# Fitting a minibinder to a VRR-NUC domain-containing protein

A methionine on a strand of the target, a VRR-NUC domain-containing protein, lay amid the hydrophobic side chains, exposed backbone and charged residues of the binding site. A 65-residue minibinder faced this surface, mainly with its second helix.

Target sequence: MMSEKAFENKIKKFLKEKGCYFLKYNPEYFGIKGTPDLLICCNGYFLGIEVKRETGKPSKLQLKKIEEIKNAGGIAMVLYPSGFEKFKKLIEELWNE

Starting binder: ELEKVVKEAEDELEKIKPETREDRKAIVKIKVDLMQILQNNEEDKIEDIKDLIKALKEFREAQNQ

Predicted complex (target, then binder):
């Protein structure tokens, strides 16, 4: 089973290869609790991605922040390794003009 | 059951050609919602997804006129 960190690194590698800007959120700097792990700018679209290993569960606060991002007009989701191939297709679709 | 309706909705979404960045974002957001519904095994959403499929077919047919 792939660890959360290994999966996160795989996501970061893909994002870098596609030319997306991303930031790993570090709450130790007065961060907002529950903020998704990765904040991404992909072709001008904002994404917040909560990274989980396949058996992980998002907290209620993490789910609330996901809804807040969606309500603000962004894209946000919990992403598991089993969803990675679909995620890659979604990123590619955002680059299609 | 849930997998079947999600797949059908995804297939209908693939047939829509976005004309604007907002269309593209809306399509991707729906695909993300379908992913989350399937990942969470939200079987109570099956009827909503069937309604979505109907709406997507109607939208596509109206767009082609």
């Amino acid at each position: 089973m792939m660890s959360e960190k290994a999966f996160e690194n795989k996501i970061k590698k893909f994002l870098k290869e596609k030319g997306c800007y991303f930031l790993k959120y570090n709450p130790e700097y007065f961060g907002i609790k529950g903020t998704p792990d990765l904040l991404i700018c992909c072709n001008g679209y904002f994404l917040g991605i909560e990274v989980k290993r396949e058996t992980g569960k998002p907290s209620k606060l993490q789910l609330k922040k996901i809804e807040e991002i969606k309500n603000a007009g962004g894209i946000a989701m919990v992403l598991y390794p089993s969803g990675f191939e679909k995620f890659k297709k979604l990123i590619e679709e955002l680059w299609n003009e | 059951e849930l997998e079947k309706v999600v797949k059908e909705a995804e297939d209908e979404l693939e047939k829509i050609k976005p004309e604007t960045r907002e269309d593209r974002k809306a399509i991707v957001k729906i695909k993300v919602d379908l992913m989350q519904i399937l990942q969470n095994n939200e079987e109570d959403k099956i009827e909503d997804i069937k309604d979505l499929i109907k709406a997507l077919k109607e939208f596509r047919e109206a767009q082609n006129q």

All structures and binding effects here were computed, and only experiments could confirm them. Each variant was made from the running best, initially the starting design.

## The flanks of the site

Next to the running best, the E10H/R24S/K31S variant was predicted to bind far worse. Binder E10 and K31 had formed salt bridges with target K86 and E93, while R24 had rested against target L94 and N96. The variant could not be placed reliably, perhaps because three long, charged side chains were lost together.

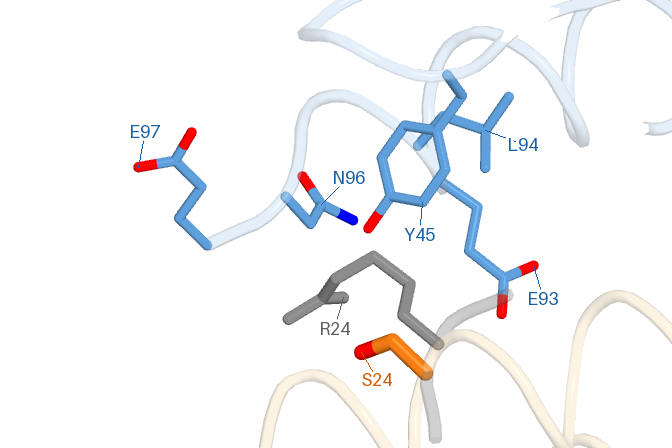
R24S is overlaid on the earlier pose near target L94 and N96, with the old side chain gray, the new one orange and target residues blue. Dashes in these pictures mark polar contacts in a single prediction; the text follows the consensus of the predictions, so the two can differ.

K25A with Q39D had a roughly neutral influence on predicted binding and was not kept. A25 still touched target Y45 but lost the lysine's contacts with target I75 and G73, and D39 stayed against target Y80. Binder K29 moved its hydrogen bonding to the backbone of target G73, possibly compensating.

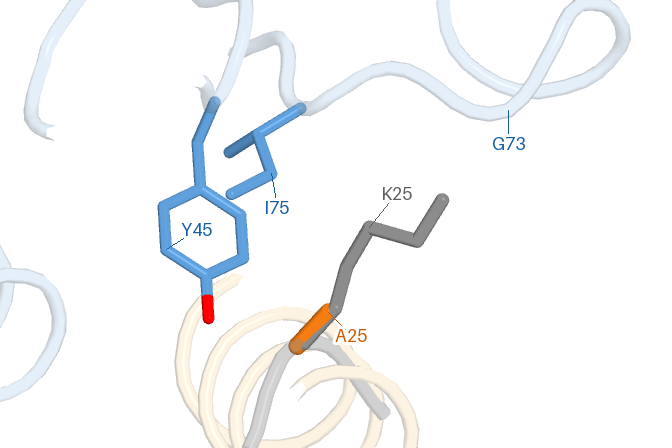
K25A is shown beside target Y45, G73 and I75.

For R21L/R24I/Q39V, predicted affinity went sharply down. The two arginines had hydrogen-bonded to the backbone of target N43 and N96, and Q39 had leaned on target Y80. No dependable pose emerged. Hydrocarbon side chains cannot make those hydrogen bonds, a plausible cost, although no change was isolated.

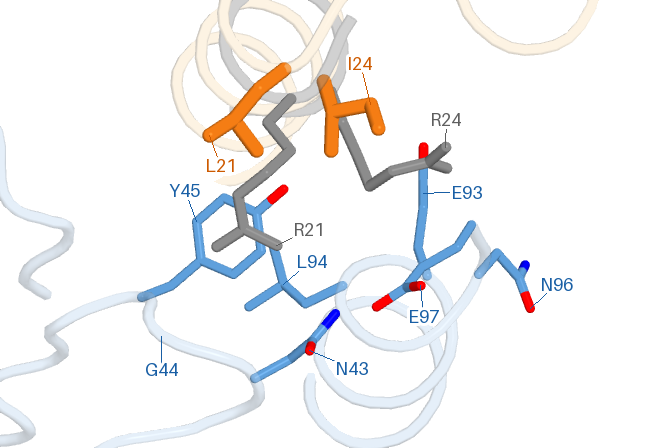
R21L and R24I are overlaid on the earlier pose near target N43, Y45, L94 and N96.

## The hydrophobic patch and nearby backbone

Compared with the running best, the V28A/D33E variant bound worse in the prediction. Binder V28 had nestled against target L90, E93 and L94, whereas alanine only grazed the patch. E33 preserved the salt bridge with target K70, so lost hydrophobic packing seemed the likelier cause.

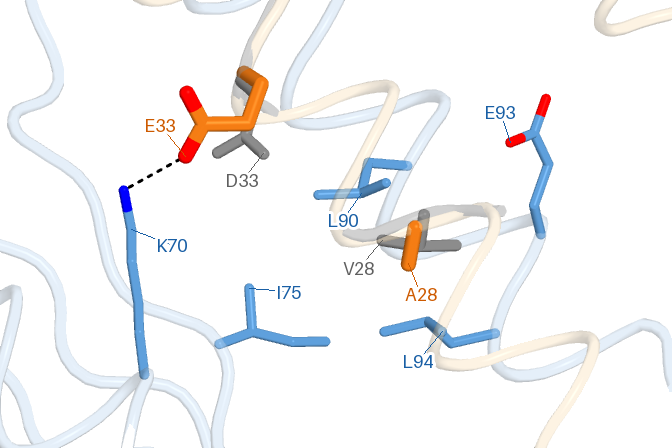
V28A and D33E appear with target K70, I75, L90 and L94.

Together, V28I, Q36N and Q39E strongly disfavored modelled binding. I28 and E39 retained their predecessors' partners. N36 lost the glutamine's contact with target M77 and its hydrogen bond to the backbone of target V78. That loss may have mattered here, but so may the added bulk or charge.

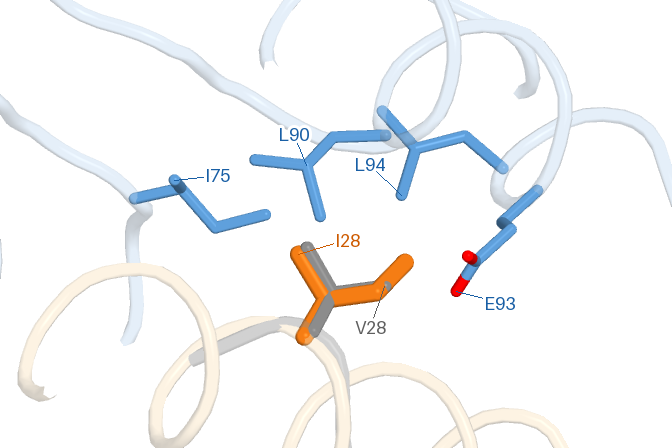
V28I is shown among target I75, L90, E93 and L94.

Computed affinity fell with R24H/Q36F. H24 traded a hydrogen bond to the backbone of target N96 for one to target E93. F36 gave up target M77 and V78 and merely brushed L63, while binder K29 lost its bonds to the target backbone. The new contacts apparently did not repay these losses.

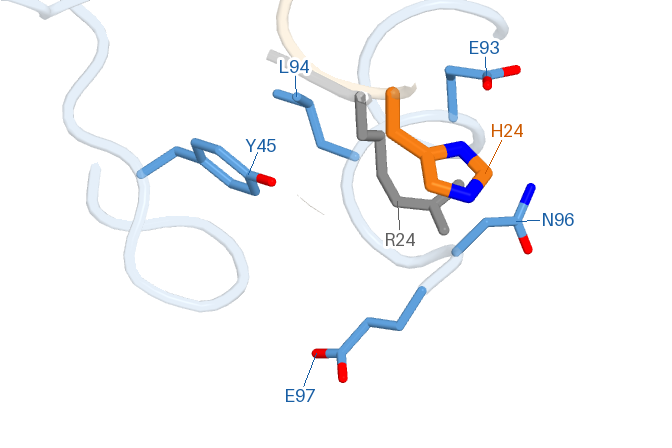
R24H appears beside target E93, L94, N96 and E97.

Against the running best, the K29Y variant was predicted to bind far worse. The lysine had hydrogen-bonded to the backbone of target K70 and G74; tyrosine bonded to G73 and G74 and lay against I75. Elsewhere, binder E10 lost target K86 and binder V28 lost target L90, suggesting that accommodating the ring shifted the binder.

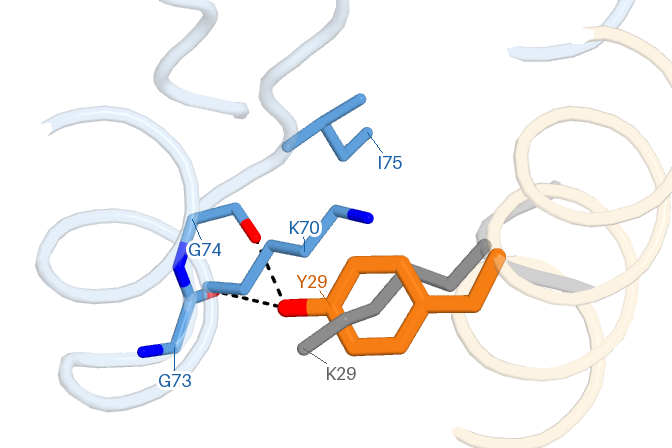
K29Y is shown with target K70, G73, G74 and I75.

Within the binding helix, K29H with K31W weighed heavily against predicted binding. The changes removed one lysine that bonded to the target backbone and another that lay across target L90 and paired with E93. Two rings may have fitted poorly where flexible chains had been, but without a trustworthy pose this remained a guess.

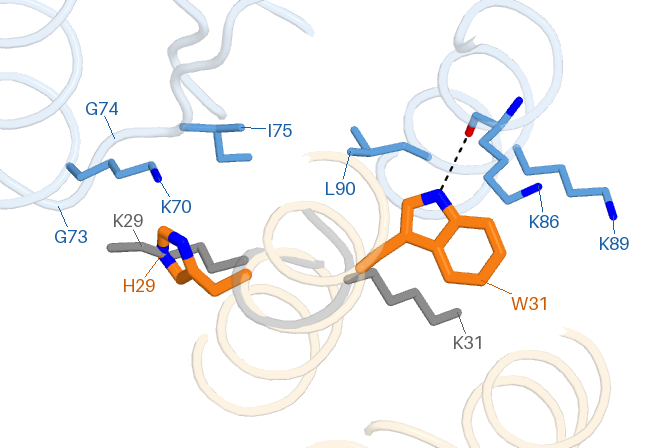
K29H and K31W appear with target K70, G74, K86 and L90.

D33P sent predicted affinity steeply down. The aspartate had formed a salt bridge with target K70, and the variant had no reliable placement. Proline lacks both the charge and the backbone NH that a helix uses for hydrogen bonding, so it probably also distorted helix 2.

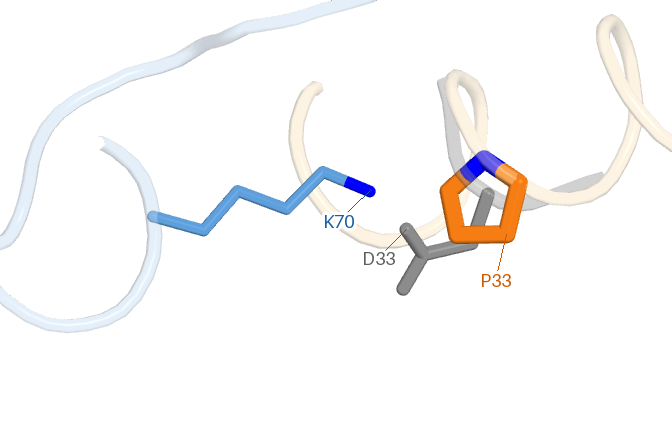
D33P is shown near target K70.

## The binder's outer surface and the middle of helix 2

Next to the running best, the D23E/E42D variant was expected to bind about equally well. Neither position made steady target contact before or after, and both kept their charge. The starting design remained the running best.

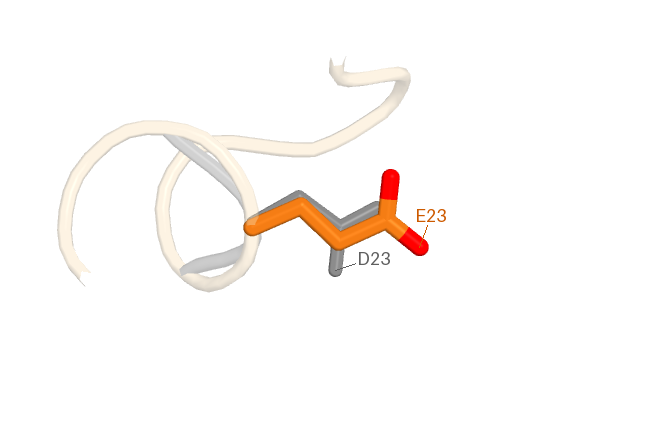
D23E is shown with no target residue close enough to draw.

The combination K25A/K29Q/Q39E strongly disfavored computed binding. Q29 settled against target K70 and I75 and hydrogen-bonded to the backbone of A76. However, A25 lost target I75 and G73, and E39 only skimmed target Y80. Weaker contact on both flanks may have outweighed anything gained between them.

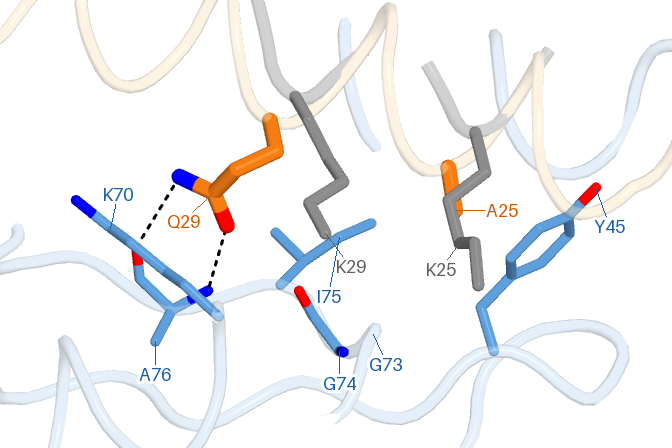
K29Q and K25A appear with target Y45, K70, I75 and A76.

With K29Q/V32A/E58A, predicted affinity went up, and this variant became the running best. Q29 again bonded to the backbone of target A76, A32 still touched target M77, and position 58 stayed out of steady contact. Binder V28 gained target I75 and binder Q39 bonded to target E54, although M35 and Q36 lost target M77. A smaller residue at 32 may have let the helix seat better, but this variant alone could not apportion credit.

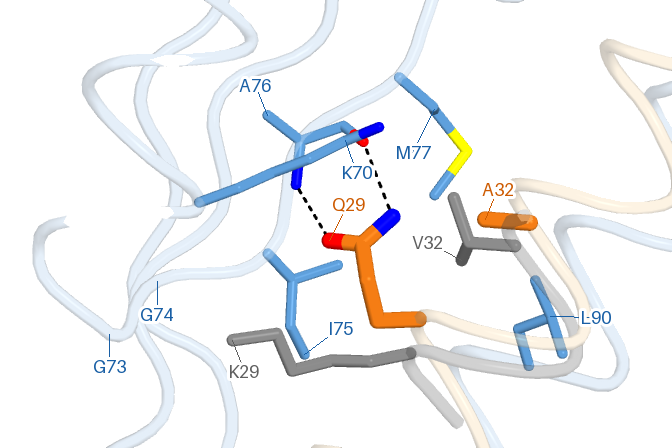
K29Q and V32A are shown against target K70, I75, A76 and M77.

## Along the target strand and out to its neighbors

Beside the new running best, the A32I/M35L variant was modelled to bind far worse. I32 added contact with target L90 and L35 with target M77, yet binder Q29 lost its bond to target A76 and binder V28 lost target I75. The bulkier isoleucine may have propped that part of the helix away from the strand.

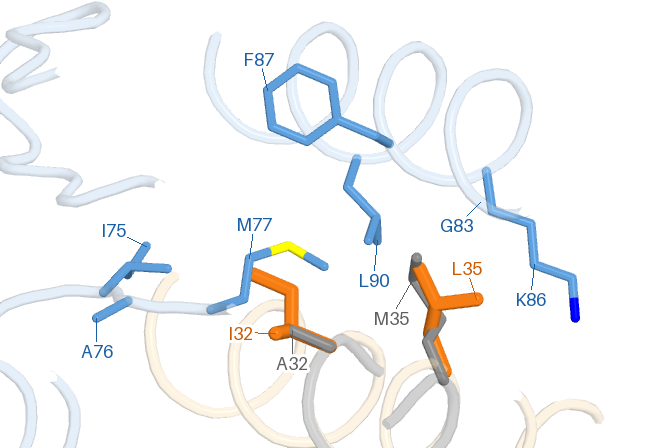
A32I and M35L appear with target A76, M77, K86 and L90.

Q36N alone favored predicted binding and was carried forward. In the running best, the glutamine had scarcely reached target V78; the shorter asparagine sat against it and hydrogen-bonded to its backbone. The same change had made no such bond in V28I/Q36N/Q39E, so its value seemed to depend on how the surrounding residues positioned the helix.

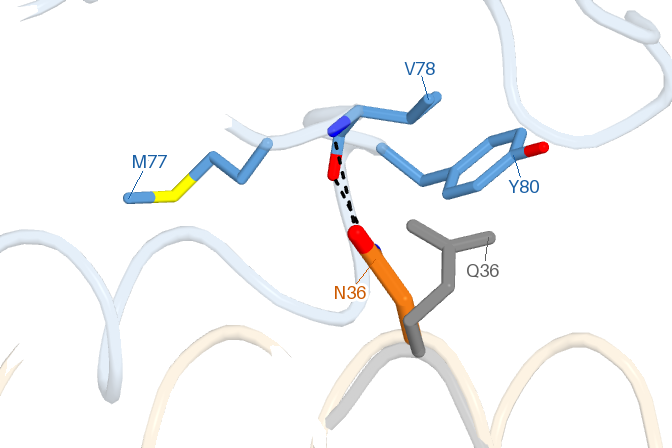
Q36N is shown beside target M77, V78 and Y80.

For R24M, computed affinity dropped. Methionine touched target Y45, E93 and L94 but lacked the arginine's hydrogen bond to the backbone of target N96, and binder V28 lost contact with target E93. Packing apparently could not replace a positively charged hydrogen-bond donor at this acidic edge.

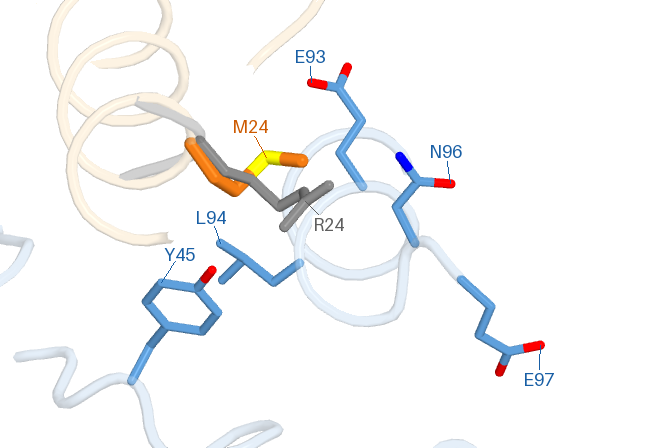
R24M appears with target Y45, E93, L94 and N96.

Relative to the running best, the D23E/Q39M variant was predicted to bind better, and both changes were kept. Q39 had hydrogen-bonded to target E54 and S82 while touching Y80. Methionine instead lay against target E54 and Y80, and binder M35 regained target M77. Its flexible, sulfur-containing chain suits an aromatic neighbor, making Q39M the likelier contributor, since E23 made no steady contact. It was not tested alone, however.

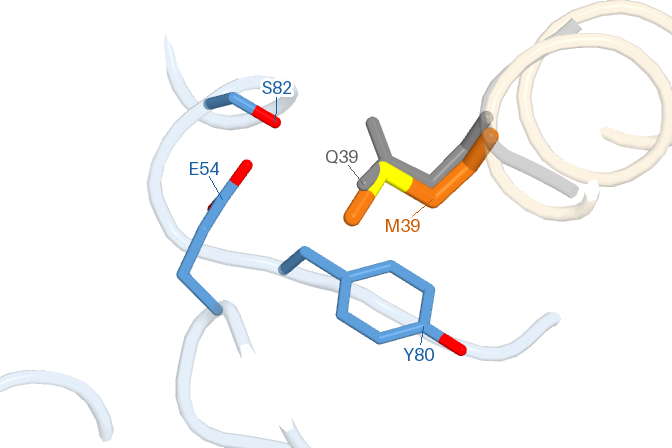
Q39M is shown with target E54, Y80 and S82.

A32V, restoring the original residue, strongly disfavored predicted binding and was not kept. Valine touched target M77 just as alanine had, but binder M35 lost its contact there. This single change supported the inference that position 32 had little room for a branched side chain.

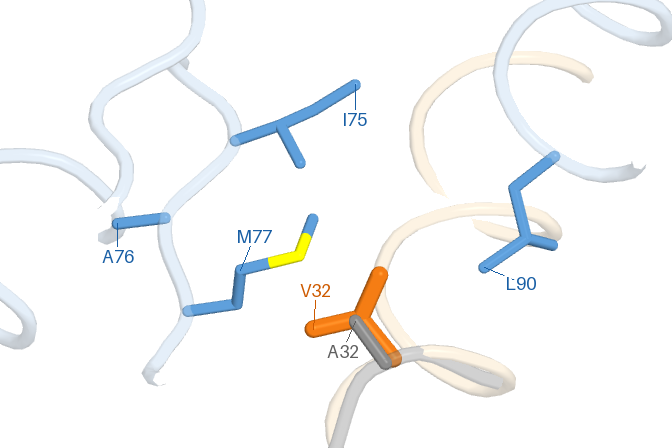
A32V appears among target I75, A76, M77 and L90.

## The whole interface

The overall best design carried D23E, K29Q, V32A, Q36N, Q39M and E58A. It was predicted to bind far better than the start, with a confidently modelled interface.

Final binder: ELEKVVKEAEDELEKIKPETREERKAIVQIKADLMNILMNNEEDKIEDIKDLIKALKAFREAQNQ

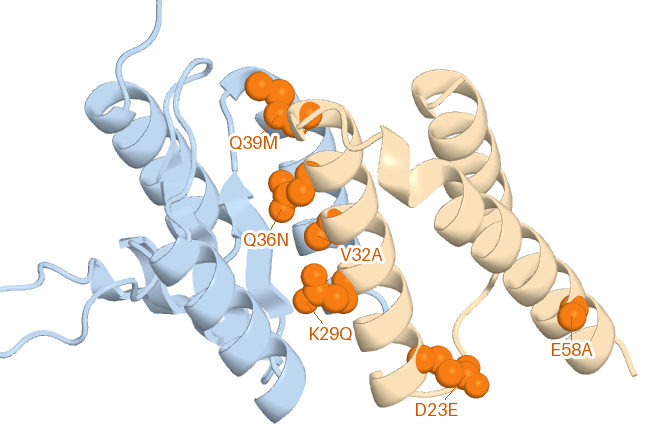
The final complex is shown with the target pale blue, the binder pale orange and side chains that differ from the start as orange spheres.

The predictions favored a helix with a small residue, A32, over target M77 and a medium hydrophobic one, V28, against target I75, L90 and L94. In that setting they favored amides, Q29 and N36, bonding to the backbone of target A76 and V78. Binder M35 beside target M77 and binder M39 against target Y80 completed the packing.

Around this core, the favored design kept R21, R24 and K25 as long hydrogen-bond donors to the target's loop backbones, while binder E10, K31 and D33 paired with target K86, E93 and K70, respectively. The predictions argued against branched residues at binder position 32, tyrosine at 29, methionine at 24 and proline at 33. Less certainly, because those changes came in groups, they also disfavored shrinking V28, placing a ring at 36 or removing several flanking charges at once.